Q: The target is a DUF4279 domain-containing protein from Pseudomonadota.

Target sequence: MITTVNQDDCLDYFVVVHGIDPQTYERMAVHFECRRGGVRPTDQSRFISIPVTVGTLGSTLAWVKTELNGRHYELHLIVSVATNLSWGEVLIPAQIALLAGQAEAAIKIVFQLKRT

Starting nanobody, numbered sequentially along the chain: DVQLVESGGGLVQPGGSLRLSCAASGRTFSINAMGWFRQAPGKAREFVVAITDDYIVSDAVSLEGRFTISRDNAKNTVYLQINSLRPEDTAVYYCASLSYGSFFGKIRPEDVDYWGQGTLVTVSS

A: All structures and binding effects here are model predictions, not experimental findings.

Q: What do Ser58Pro in the binder's CDR2 and Phe104Trp in its CDR3 do together?

A: The variant is superior by the score and becomes the parent sequence. Phe104 touches target Val16 and Ile78; the larger tryptophan also reaches Phe14, His18 and Phe47, keeping the backbone hydrogen bond to Ser49. Proline gives up a backbone bond to target Gly37. Fuller coverage of a largely hydrophobic patch probably helps, though neither swap is isolated.

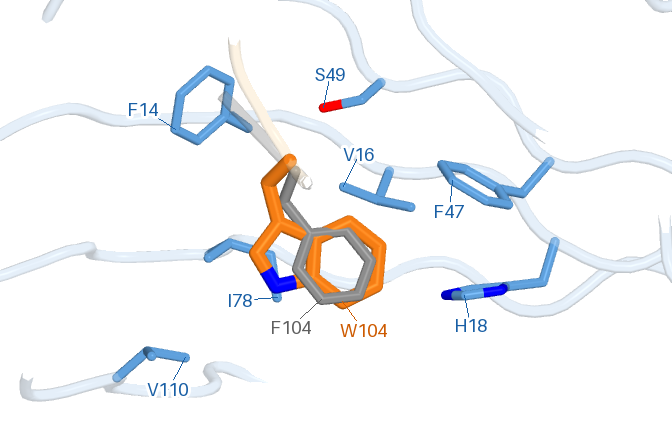
Phe104Trp near target Phe14, Val16, His18, Phe47 and Ile78, with the old side chain gray, the new one orange and target residues blue. Throughout, dashed lines are the polar contacts of just the one model drawn; the text goes by what most predictions agree on, which may be fewer bonds.

Q: What about Ser99His in CDR3?

A: The score is about level, so the parent sequence stays. Histidine loses serine's hydrogen bond to target Gln112, and binder Asp113 loses its salt bridge to target Arg115. Neither seems essential.

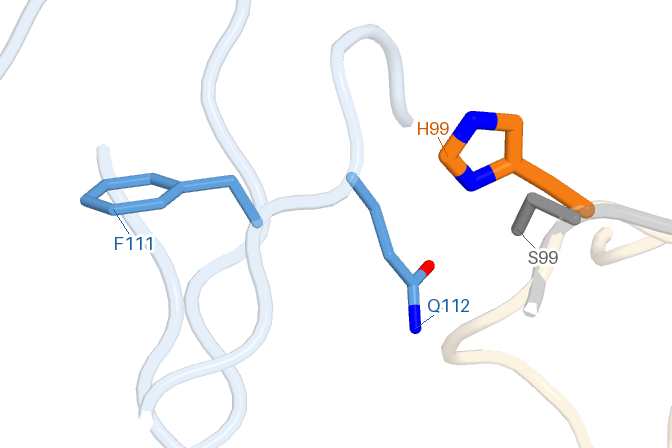
Ser99His beside target Phe111 and Gln112.

Q: And Asp54Glu in CDR2 with Lys106Pro in CDR3?

A: This pair is superior by the score, and both swaps carry forward. Aspartate only grazes target Arg40, whereas the longer glutamate forms a salt bridge with it. Proline rests against target Arg36, which lysine hardly reached, and removes a positive charge near it. Either could contribute.

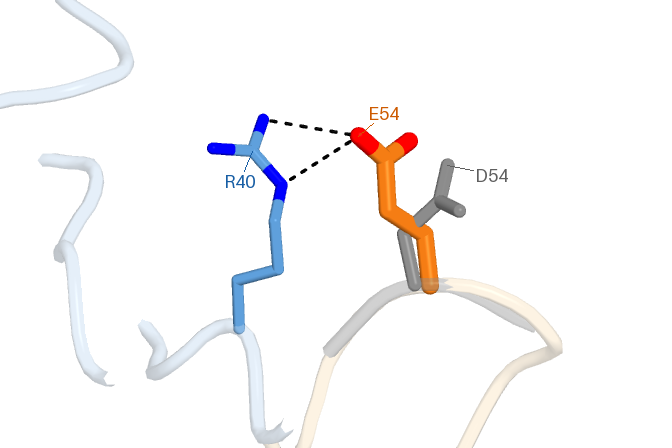
Asp54Glu beside target Arg40.

Q: How do Gly101Thr and Trp104Ile, both in CDR3, fare?

A: They are far inferior by the score. Threonine gains contact with target Val110, but isoleucine, while still touching target Phe14 and Ile78, abandons Val16, His18 and Phe47. Hydrophobicity without a broad ring may be insufficient at 104.

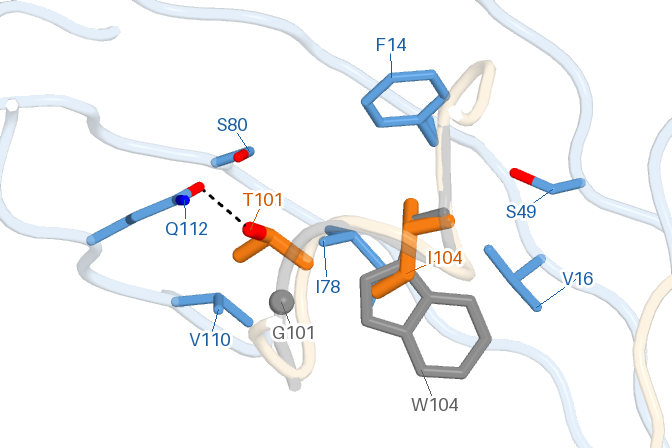
Trp104Ile and Gly101Thr near target Phe14, Val16, Ile78 and Val110.

Q: What happens with Phe103Val and Trp104His?

A: By the score, the variant is inferior. CDR3 position 103 remains marginal to the interface. Histidine keeps the backbone bond to target Ser49 but none of tryptophan's packing, suggesting that its smaller, more polar ring covers the patch poorly.

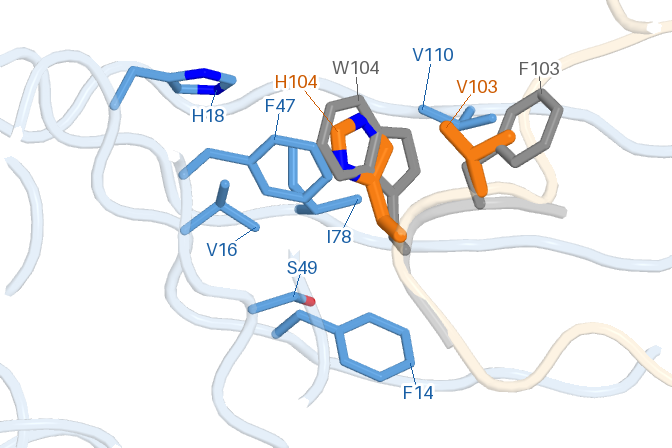
Trp104His and Phe103Val near target Phe14, Val16, Phe47 and Ser49.

Q: And Glu54Ser with Val57Leu in CDR2?

A: The result is inferior by the score. Leucine touches target Phe47 just as valine does, while the short, neutral serine forfeits the salt bridge to target Arg40, the likelier cost.

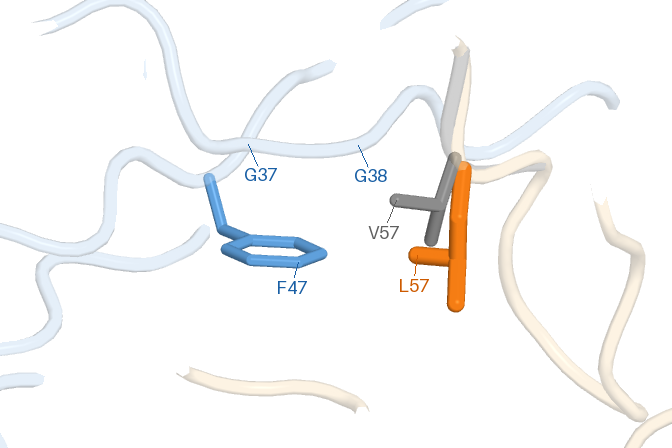
Val57Leu beside target Gly37, Gly38 and Phe47.

Q: What does Ile56Leu in CDR2 do alone?

A: It is inferior by the score. Both residues pair backbones with target Val39 and lean on Pro41, so the contacts do not explain the drop. Isoleucine's branching near the backbone may better suit this strand-like pairing.

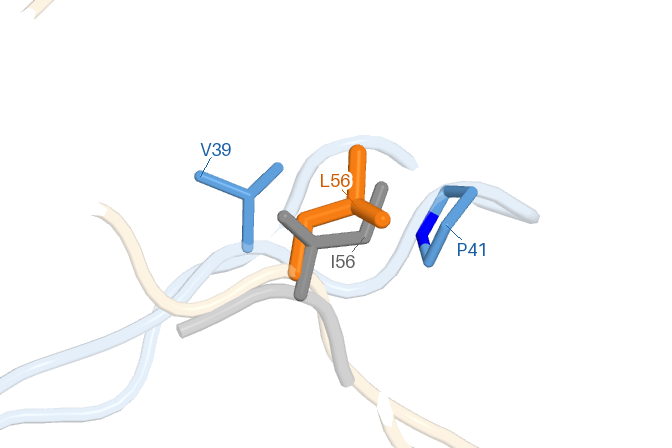
Ile56Leu beside target Val39 and Pro41.

Q: What about Glu54Arg with Tyr55Met in CDR2?

A: The score rates this far inferior, and the binder cannot be placed reliably. In the parent sequence, Tyr55 hydrogen-bonds to target His18 and Arg40 and lies against Val39 and Phase-neighbor Phe47. Methionine lacks its ring and hydroxyl, and arginine puts a like charge near target Arg40. Both plausibly hurt.

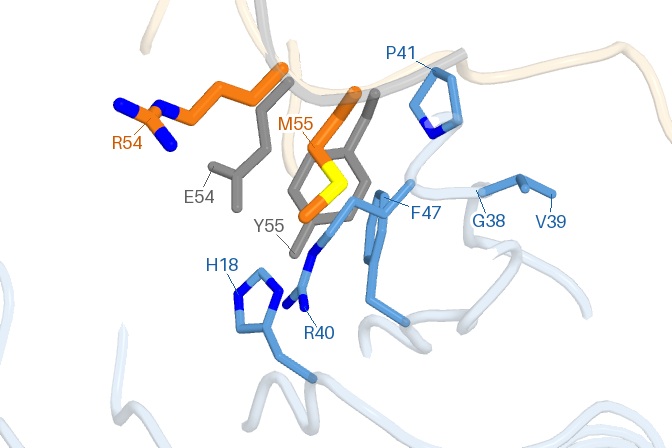
Tyr55Met and Glu54Arg near target His18, Val39, Arg40 and Phe47.

Q: How does Phe103Leu compare?

A: Superior by the score, it becomes the parent sequence. Phenylalanine only brushes target Phe47, and leucine only brushes target Arg36. Binder framework residue Ala60 newly meets target Arg35, but the contacts give no clear explanation.

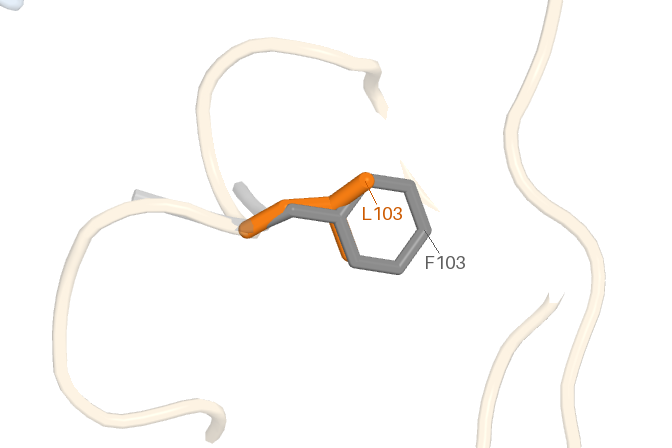
Phe103Leu, with no target residue close enough to be drawn.

Q: And Asp113Asn in CDR3?

A: The score hardly moves, and the swap is not kept. A hydrogen bond replaces the salt bridge to target Arg115, so the charge appears dispensable.

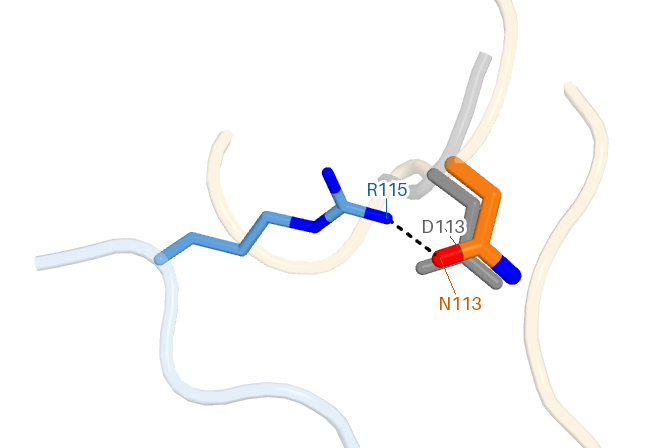
Asp113Asn beside target Arg115.

Q: What comes of Glu54Arg with Pro58Ile?

A: The pair is far inferior by the score. Isoleucine keeps the backbone bond that Pro58 now makes to target Arg36 and adds one to Gly37. Arginine, however, loses glutamate's salt bridge and packing with target Arg40, making charge reversal the likelier cause.

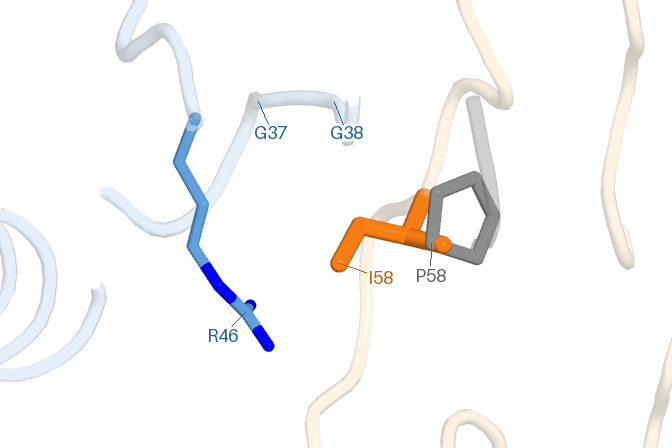
Pro58Ile near target Gly37, Gly38 and Arg46.

Q: What about Val57Ile?

A: It is roughly equal by the score, so valine stays. Either side chain touches target Phe47, and the extra carbon brings no evident benefit. Binder Pro58 loses its bond to target Arg36.

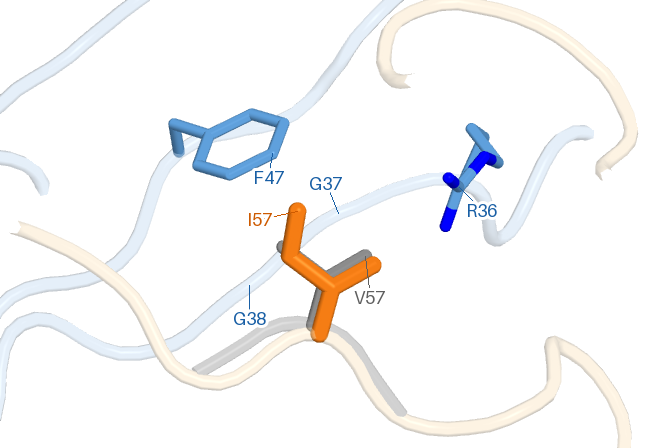
Val57Ile near target Arg36, Gly37, Gly38 and Phe47.

Q: And Gly101Asp with Ile107Gly in CDR3?

A: Together they are inferior by the score. Aspartate gains a salt bridge to target Lys108 and contact with Val110, but glycine removes isoleucine's packing against target Arg36. Binder Ser99 and Ser102 also lose hydrogen bonds to target Gln112. These losses may outweigh the new bridge.

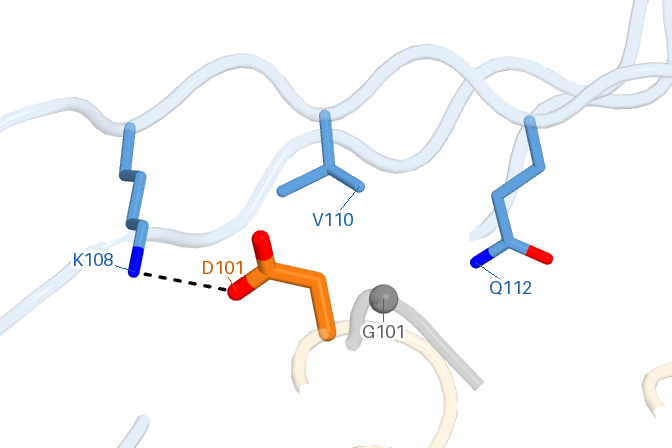
Gly101Asp beside target Lys108, Val110 and Gln112.

Q: How do Tyr55Thr and Gly101Met fare?

A: They come out far inferior by the score, with no dependable binding arrangement predicted. Threonine is probably too short to span target His18, Arg40 and Phe47 as tyrosine does, though added bulk at 101 could also interfere.

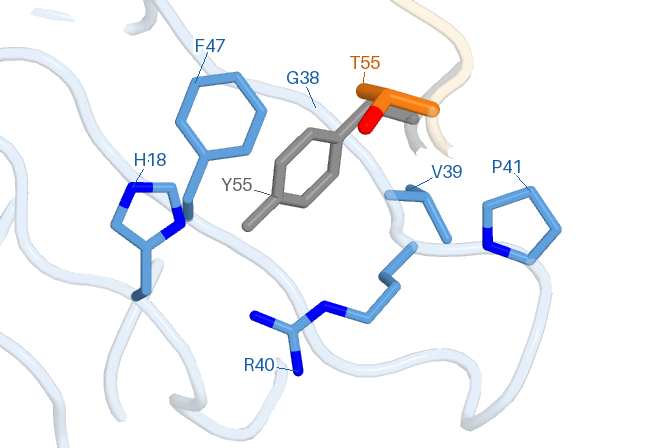
Tyr55Thr near target His18, Val39, Arg40 and Phe47.

Q: What does Ile107Tyr do?

A: This single swap is far inferior by the score. Isoleucine nestles against target Arg36, while tyrosine merely skims it and Gly37, and binder Pro58 loses its bond to that arginine. The site seems to suit a compact hydrophobic side chain.

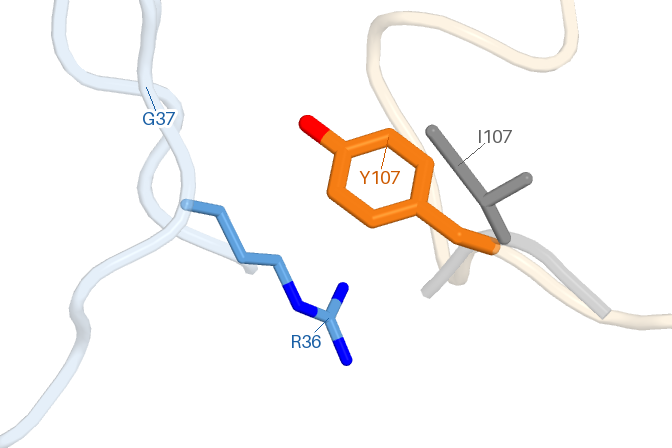
Ile107Tyr beside target Arg36 and Gly37.

Q: And Leu103Tyr with Trp104Ser?

A: By the score they are far inferior, and the binder's position becomes uncertain. Leu103 has little contact to lose, whereas tiny, polar serine cannot replace tryptophan across target Phe14, Val16 and Ile78. That is the probable cause.

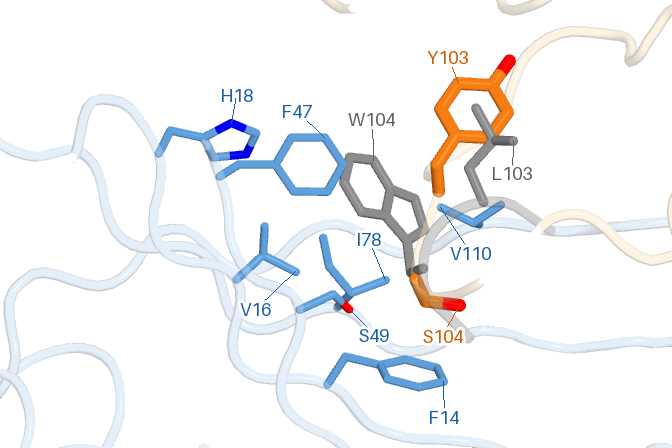
Trp104Ser and Leu103Tyr near target Phe14, Val16, Phe47 and Ile78.

Q: What about Glu54Tyr with Ile56Asn?

A: The variant ranks far inferior by the score. Tyrosine loses the salt bridge to target Arg40. Polar asparagine preserves backbone pairing with target Val39 but loses the nonpolar contact with Pro41. Either loss could matter.

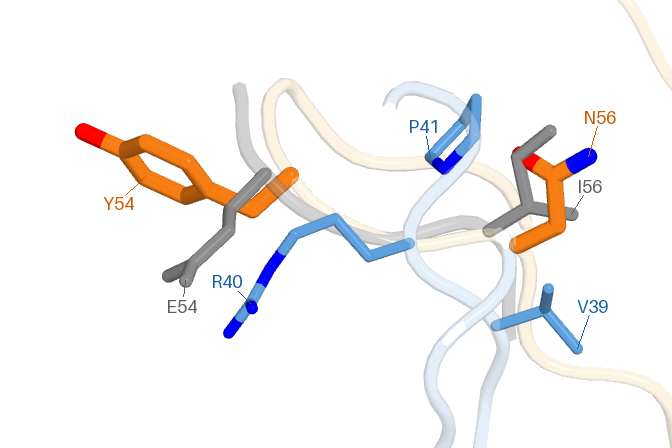
Ile56Asn and Glu54Tyr beside target Val39, Arg40 and Pro41.

Q: And Trp104Tyr with Asp113Lys?

A: The score is essentially unchanged, and the parent sequence stays. Tyrosine loses target His18 but still covers Phe14, Val16, Phe47 and Ile78, suggesting that another large aromatic can serve. Lysine loses the bridge to target Arg115 and finds no stable partner.

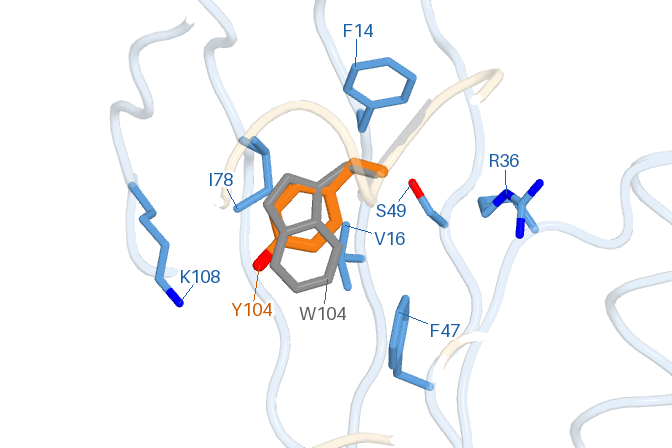
Trp104Tyr near target Phe14, Val16, Phe47, Ser49 and Ile78.

Q: Which design is best overall?

A: The one carrying Asp54Glu, Ser58Pro, Phe103Leu, Phe104Trp and Lys106Pro. It is far superior to the start by the score, and its predicted interface is moderately confident.

Its sequence: DVQLVESGGGLVQPGGSLRLSCAASGRTFSINAMGWFRQAPGKAREFVVAITDEYIVPDAVSLEGRFTISRDNAKNTVYLQINSLRPEDTAVYYCASLSYGSLWGPIRPEDVDYWGQGTLVTVSS

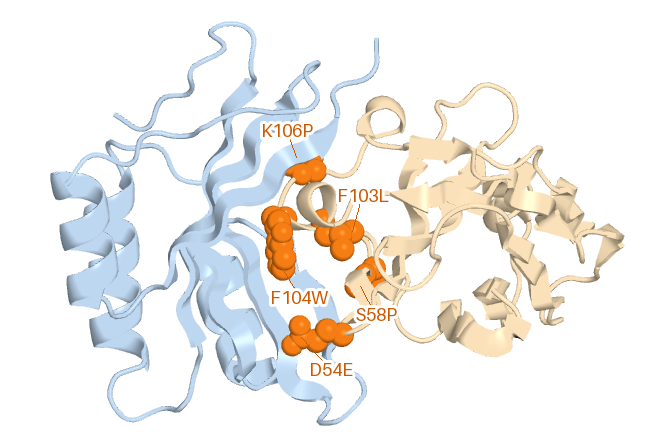
The final complex, with the target pale blue, the binder pale orange and side chains that differ from the start as orange spheres.

Q: What does this target want from a binder?

A: The predictions favor a large aromatic at binder position 104, tryptophan or tyrosine, over target Phe14, Val16, Phe47 and Ile78. In CDR2 they favor Glu54 opposite target Arg40, Tyr55 reaching His18 and Arg40, Ile56 along Val39 and Pro41, and valine or isoleucine at 57 against Phe47. In CDR3 they also favor Ile107 against target Arg36 and leucine over phenylalanine at 103, while 99 and 113 appear tolerant.

They disfavor leucine at 56 and tyrosine at 107. Judging from paired swaps only, they also argue against a positive charge at 54, losing the ring at 55, and small or nonaromatic side chains at 104.